# Nanobody mutations against an AraC family regulator

The target is an AraC family transcriptional regulator from an unclassified Pseudoxanthomonas, possibly just one domain of it.

Target sequence: MTTSLALVPRTSLLPYFLTPETAPAQQAAVAGLAPWQANSVVRMMLSQLAARISTTALARECGLSRGHFSRAFKQTFGLPPHSWRHVQRIALAKTMLAEDRHALTDIAAQCGFSDQAHFTRAFKADTGTTPLAWRRQAMTATLSVNAKDVRTAMPSSYA

Starting nanobody, numbered sequentially along the chain: QVQLQESGGGLVQPGGSLRLSCAASGDILAVFAVGWYRQAPGHQRELVAVKFQGGGPLYTESVKGRFTISRDNARKMVYLQMNSLKPEDTAVYYCNAMAWSLQGGRRSLGDYWGQGTQVTVSS

A model of the two together, with the target as the first chain:
Amino acid sequence: MTTSLALVPRTSLLPYFLTPETAPAQQAAVAGLAPWQANSVVRMMLSQLAARISTTALARECGLSRGHFSRAFKQTFGLPPHSWRHVQRIALAKTMLAEDRHALTDIAAQCGFSDQAHFTRAFKADTGTTPLAWRRQAMTATLSVNAKDVRTAMPSSYA
Amino acid sequence: QVQLQESGGGLVQPGGSLRLSCAASGDILAVFAVGWYRQAPGHQRELVAVKFQGGGPLYTESVKGRFTISRDNARKMVYLQMNSLKPEDTAVYYCNAMAWSLQGGRRSLGDYWGQGTQVTVSS
């Protein structure tokens, strides 16, 4: 959305200071994505997390310019597209870590990280702890269901 | 197996209301989006409402202001409140979930569908 008022100061020394005629004056607030647009780009971004997908390709899927798409996506989801996708990668990684049957290299690959080192740094940046430490905490919570913990074990609902 | 089951359809007069329910069960790691689609005879199935994790709800123009999608995560339920119903809302309504699930030890993003519930708006 853009306010359409433009003023040319009388003291301007520019060779040409006439403002364009007002386009239709209405500037709507940035509209979010239509349901079909949001559905399509979410599927594109999540179907293969390792796939490189440009913002231009996402915009093209919606029939929007790149700039318009970025604004509409942020209006709908509260984050820019690739930031939002990153949040989903970390969320998936947390789920896989809790299951304790995936090697860290496999988790990195399935969540779309280039290697385990990048996964570890990104995960720690987002969560404050390494993937291994996070898994250890999740394993401790899970295993304490039937152990005689003095007073603290609560069953985890990990699936 | 992720399973969805709709209920709450029926016959209603124009201007009336219905609330559709969708119960989810099975090996769902995370439900990323829930939605309602509808299909009238001779037409393609169309997206009516969708709620993404962190985004939406979003509605097709023909139902904005009349329909409301909601979700109860504790009960694993999705709802569609339909008010001010019109004859053109007559269709089979399908619940949909986009979810991460385990299939053979591999995680995948899937689309899961219910069997549908008929909504008929007729005087």

All structures and outcomes here are computed predictions, not laboratory measurements.

## Step 1: M98L and L102H

In the binder's CDR3, Met98 packs against the target's Val42 and Arg43, and Leu102 against its Glu99. What happens with leucine at 98 and histidine at 102?

Prediction: The modelled interface improves, and this variant becomes the incumbent, the best design so far. The pose shifts, Leu98 keeps the Arg43 contact, and the new histidine hydrogen-bonds to Glu99. Binder Arg107 leaves target Leu92 and bonds to the target's own His102. A polar partner plausibly suits Glu99 better than leucine does, though neither mutation is tested alone.

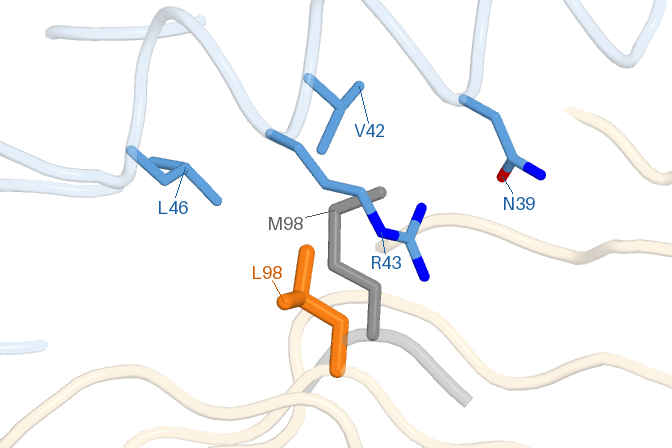
M98L, with the old side chain in gray, the new in orange, and target Asn39, Val42, Arg43 and Leu46 in blue. Each close-up shows one of several predicted models, with close polar atoms joined by dashes; the text counts only contacts that most of the models share.

## Step 2: F52N and L58I

In CDR2, binder Phe52 rests against target Ala38, Asn39, Val42 and Phe77, while Leu58 touches Pro35 and Thr76. How do asparagine and isoleucine fare there?

Prediction: The variant is expected to be a much weaker binder, so the incumbent stays. It cannot be placed reliably on the target, leaving no contacts to read. A small polar amide is probably a poor substitute for a ring on this largely nonpolar patch, although L58I may contribute.

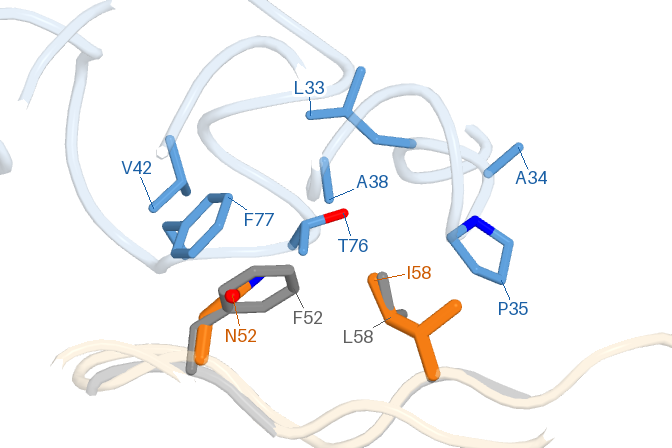
F52N and L58I laid onto the earlier pose, with target Pro35, Ala38, Val42, Thr76 and Phe77.

## Step 3: Q53D and R107V

Binder Gln53 hydrogen-bonds to target Gln88, makes a backbone hydrogen bond to Trp84, and touches Tyr158. Binder Arg107 forms a salt bridge with Glu99 and contacts the target's Met96 and His102. What do aspartate and valine change?

Prediction: The pair is predicted to be harmless but no advance, and is not kept. In a shifted pose, Asp53 has no lasting contact, while Val107 packs on Met96 and makes a backbone hydrogen bond to Gln110. Binder Val31 and Arg71 reach target Tyr16 and Phe17, so gains may offset losses.

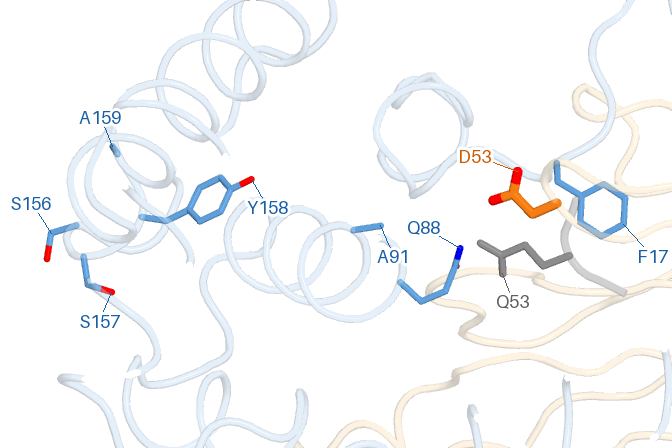
Q53D, with target Phe17, Gln88, Ala91 and Tyr158.

## Step 4: F32V and A33S

In CDR1, binder Phe32 lies against target Leu46 and Gln88, and Ala33 has no consistent partner. What follows from a smaller residue at 32 and a hydroxyl at 33?

Prediction: Predicted affinity increases, and both mutations join the incumbent. Val32 retains Leu46, and Ser33 just grazes Arg43. Binder Arg107 trades the target's His102 for a hydrogen bond to the Gln110 backbone. Less bulk may let the binder settle into its shifted pose, but the contacts offer no clear explanation.

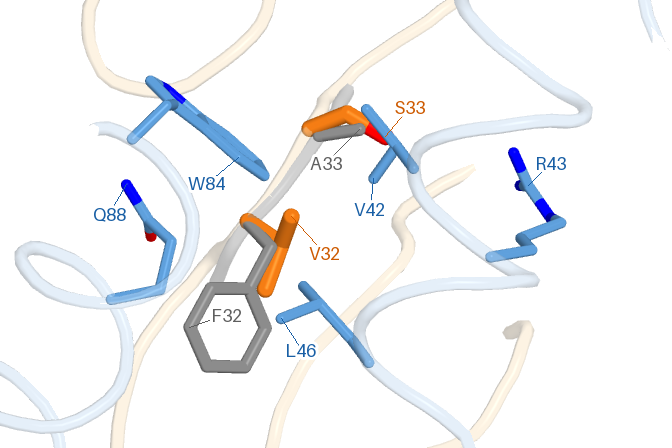
F32V and A33S, with target Val42, Arg43, Leu46, Trp84 and Gln88.

## Step 5: G55Y and L109T

Binder Gly55, in CDR2, only brushes target Thr76 and Phe77, while Leu109, in CDR3, packs against Leu46. Are tyrosine and threonine expected to help or hurt?

Prediction: They are expected to hurt, and the incumbent stands. Tyr55 packs on Phe77 and hydrogen-bonds to its backbone and to Trp84, but Thr109 hardly reaches Leu46. As the pose shifts, binder Gln53 and Gly56 lose their backbone bonds to Trp84 and Thr76. These losses, including the nonpolar packing at 109, may outweigh the gains.

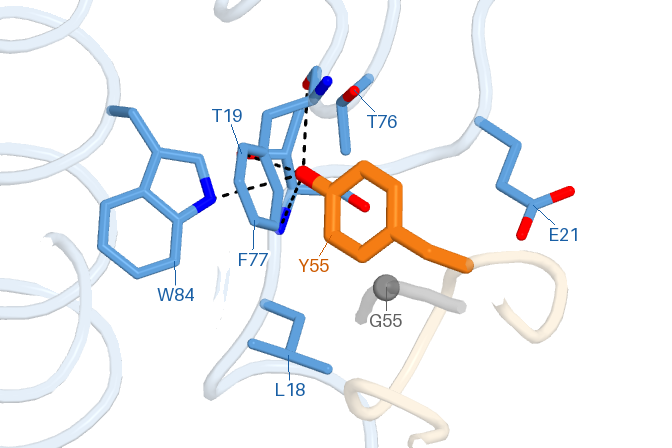
G55Y, with target Thr76, Phe77 and Trp84.

## Step 6: L29S and F52W

Binder Leu29, in CDR1, touches target Glu99, and Phe52 still sits against Ala38, Asn39, Val42 and Phe77. What comes of serine at 29 and a larger ring at 52?

Prediction: The modelled interface deteriorates sharply, and the variant is dropped. The binder adopts a different pose, with Trp52 touching only Phe77 and Ser29 making a backbone hydrogen bond to Thr95. The patch may need phenylalanine's particular shape, although L29S could share responsibility.

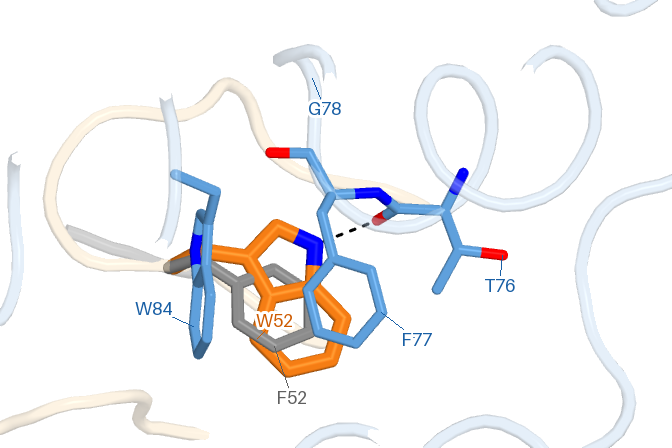
F52W, with the old binder laid onto the new pose, beside target Thr76, Phe77 and Trp84.

## Step 7: L29Y and W100R

Binder Leu29 contacts target Glu99, while Trp100, in CDR3, packs against Leu49 and Leu92. How does the target receive tyrosine and arginine?

Prediction: Predicted affinity decreases greatly, leaving the incumbent in place. Tyr29 reaches the target's Thr95, Met96, His102 and Gln110. Arg100 keeps Leu92 and bonds to the Leu46 backbone, but loses Leu49. With the pose shifted, binder Arg107 and Leu109 let go of Gln110 and Leu46. A charged side chain probably suits the two leucines less well than a broad ring.

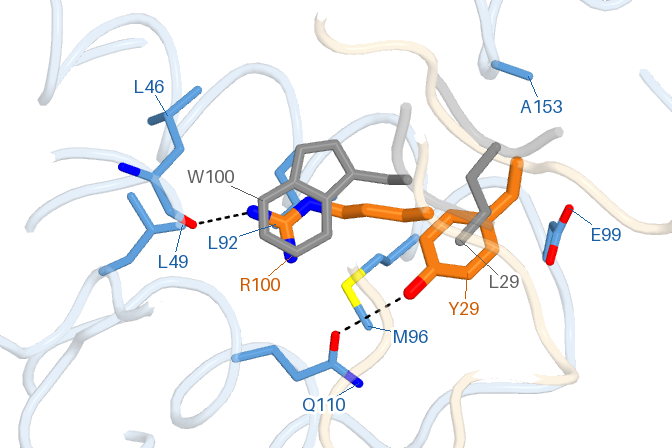
L29Y and W100R, with target Leu46, Leu49, Leu92, Met96, Glu99 and Gln110.

## Step 8: G55V and L58F

Binder Gly55 skims target Thr76 and Phe77, and Leu58 lies against Pro35 and Thr76. What does more nonpolar bulk do here?

Prediction: The pair is predicted to be very harmful and is discarded. Val55 packs on Thr76 and Phe77, and Phe58 keeps leucine's partners. However, the pose shifts, and binder Gln53 and Gly56 lose their backbone bonds to the target. The branched valine may strain the loop, or the ring may crowd it.

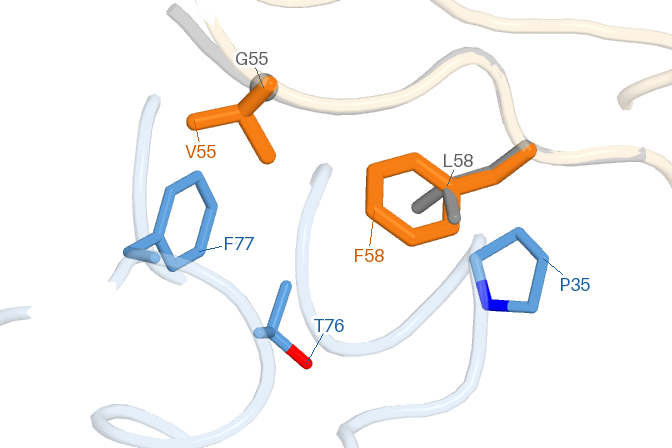
L58F and G55V, with the old binder laid onto the new pose, beside target Pro35, Thr76 and Phe77.

## Step 9: G54D and W100A

Binder Gly54, in CDR2, makes only glancing contact with target Thr76 and Phe77, while Trp100 covers Leu49 and Leu92. What is the effect of an acid at 54 and a methyl group at 100?

Prediction: This is expected to be a weaker binder, and the incumbent remains. In a different pose, Asp54 hydrogen-bonds to Trp84 and Gln88, while Ala100 has no stable partner. The new bonds probably cannot replace the tryptophan's nonpolar packing.

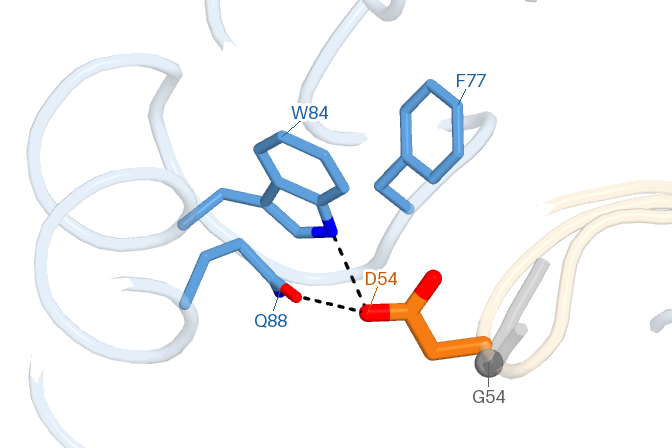
G54D, with the old binder laid onto the new pose, beside target Phe77, Trp84 and Gln88.

## Step 10: F52M, G54W and W100L

Binder Phe52 packs on the target patch around Val42 and Phe77, Gly54 brushes Thr76 and Phe77, and Trp100 meets Leu49 and Leu92. What if both rings become aliphatic and a new ring appears at 54?

Prediction: The modelled interface deteriorates severely, and nothing is carried forward. No dependable pose emerges. Nonpolar character alone may be insufficient at 52 and 100, but the three mutations cannot be separated.

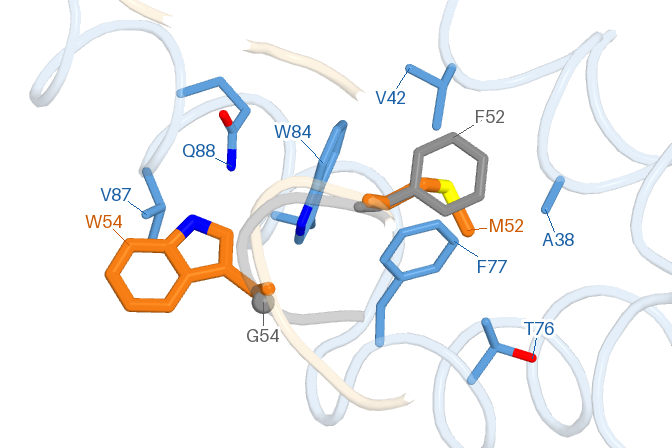
G54W and F52M laid onto the earlier pose, with target Ala38, Val42, Phe77, Trp84 and Gln88.

## Step 11: G54W, L98Y and D111E

Binder Gly54 lightly touches target Thr76 and Phe77. In CDR3, Leu98 packs against target Arg43, and Asp111 forms a salt bridge with it. How do three larger side chains fare?

Prediction: Together they are expected to hurt, so the incumbent holds. Trp54 packs on Trp84 and Val87, Tyr98 adds Val42, and Glu111 preserves the salt bridge. The pose shifts and binder Gln53 loses its backbone bond to Trp84. Crowding is possible, but the contacts alone do not account for the decline.

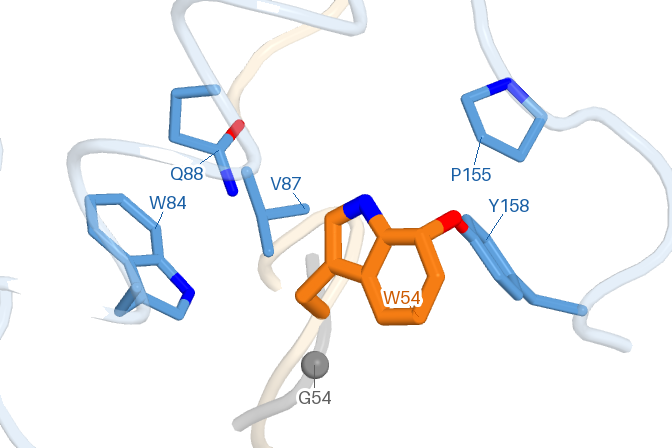
G54W, with target Trp84, Val87, Gln88 and Tyr158.

## Step 12: V50M and D111N

Binder Val50, in CDR2, just reaches target Pro35 and Asn39, while Asp111 pairs with Arg43. What happens with a longer chain at 50 and a neutral amide at 111?

Prediction: Predicted affinity decreases steeply, and the variant is set aside. Met50 makes the same faint contacts, and Asn111 scarcely meets Arg43. The pose shifts, and binder Phe52 loses Asn39. Removing the salt bridge is the likeliest cause, though V50M is not ruled out.

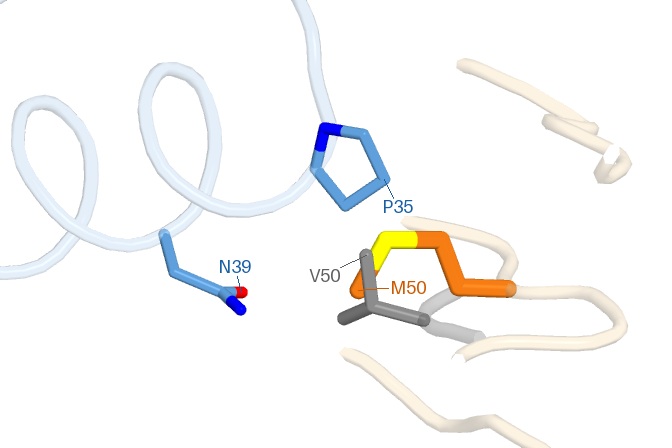
V50M, with target Pro35 and Asn39.

## Step 13: A30R, R106K and R107V

Binder Ala30, in CDR1, and Arg106, in CDR3, have no regular target partners. Arg107 packs on target Leu92, Met96 and Gln110 and bonds to the Gln110 backbone. What do arginine, lysine and valine bring?

Prediction: The variant is expected to be a stronger binder and becomes the incumbent. Arg30 hydrogen-bonds to Gln88 and packs on Ala91, while Lys106 remains unengaged. Val107 retains Met96 and Gln110. In the shifted pose, binder Leu29 gains Thr95 and binder His102 gains Arg101. Arginine's long reach at 30 is a plausible contributor, though it is not isolated.

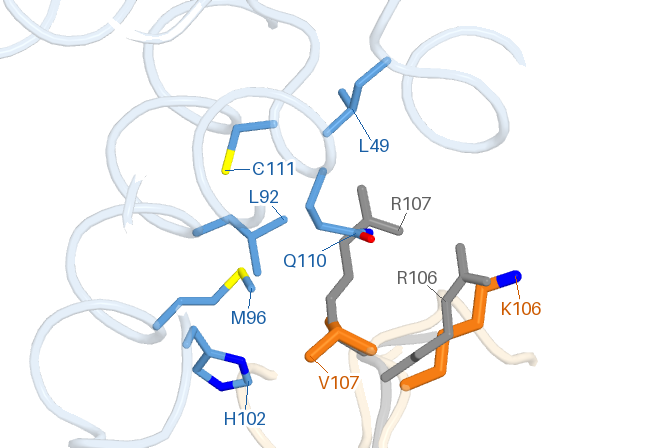
R107V and R106K, with target Leu92, Met96, His102 and Gln110.

## Step 14: G54W and L58Y

Binder Gly54 grazes target Thr76 and Phe77, and Leu58 rests on Pro35 and Thr76. How does CDR2 respond to two more rings?

Prediction: The mutations are predicted to be harmful and are not kept. Trp54 packs on Val42, Phe77, Trp84 and Gln88, and Tyr58 adds a bond to the Thr76 backbone. Yet the pose shifts, binder Val50 leaves Pro35, and Gln53 loses its backbone bond to Trp84. The rings may gain their contacts at the expense of the overall fit.

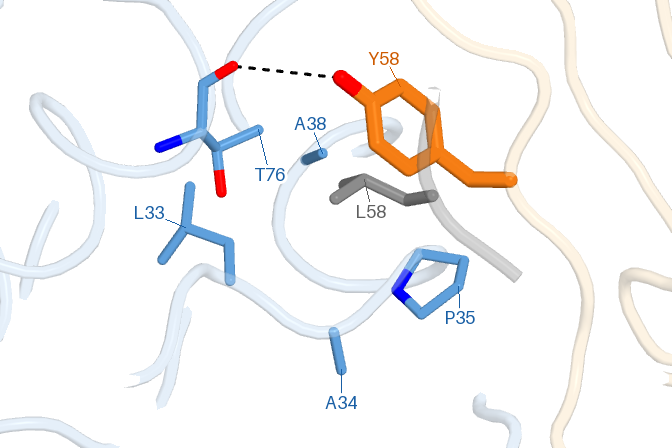
L58Y, with target Leu33, Pro35, Ala38 and Thr76.

## Step 15: G54L and G55L

Binder Gly54 and Gly55 both make slight contact with target Thr76 and Phe77. What changes when both become leucine?

Prediction: Predicted affinity is essentially unchanged, and the incumbent stays. Leu54 packs on Tyr158 and Leu55 on Phe77. Binder Arg30 and Gln53 lose their bonds to Gln88 and Trp84, and Phe52 loses Asn39. The trade appears even, suggesting that neither the glycines nor the Trp84 bond is indispensable.

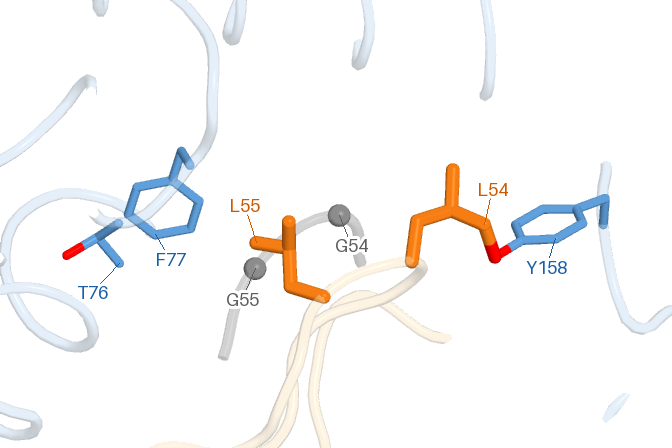
G54L and G55L, with target Thr76, Phe77 and Tyr158.

## The resulting design

The best design comes from step 13 and carries A30R, F32V, A33S, M98L, L102H, R106K and R107V. Its modelled interface is confidently placed and greatly improved over the start.

Final sequence: QVQLQESGGGLVQPGGSLRLSCAASGDILRVVSVGWYRQAPGHQRELVAVKFQGGGPLYTESVKGRFTISRDNARKMVYLQMNSLKPEDTAVYYCNALAWSHQGGKVSLGDYWGQGTQVTVSS

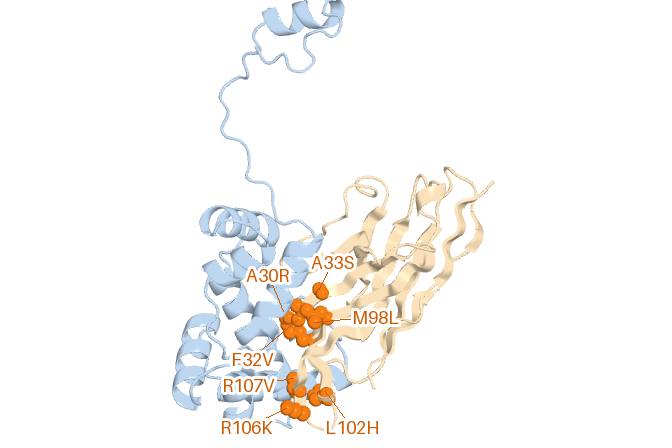
The whole final complex, with the target pale blue, the binder pale orange, and side chains that differ from the start as orange spheres.

## What this target wants

Because mutations always come in groups, preferences at single positions are inferences. The predictions favor binder Phe52 on the helical patch of target Ala38, Asn39, Val42 and Phe77, and binder Trp100 against target Leu49 and Leu92. They also favor an acid at 111 opposite target Arg43, and Leu58 against target Pro35 and Thr76. Every variant that changes one of these four fares worse.

Around them, the predictions favor aliphatic binder residues: Val32 and Leu109 on target Leu46, Leu98 on Arg43, and Leu29 on Thr95 and Glu99, with valine sufficient at 107 beside Met96. Favored polar pairings are binder Arg30 with target Gln88 and binder His102 with target Glu99. Binder Tyr37 and Asn96 supply further hydrogen bonds to target Asn39 and Arg43.

The predictions argue against replacing the rings at 52 and 100, neutralizing 111, or adding rings at 54, 55 and 58. Extra contacts in CDR2 repeatedly come with losses elsewhere and bring no predicted gain.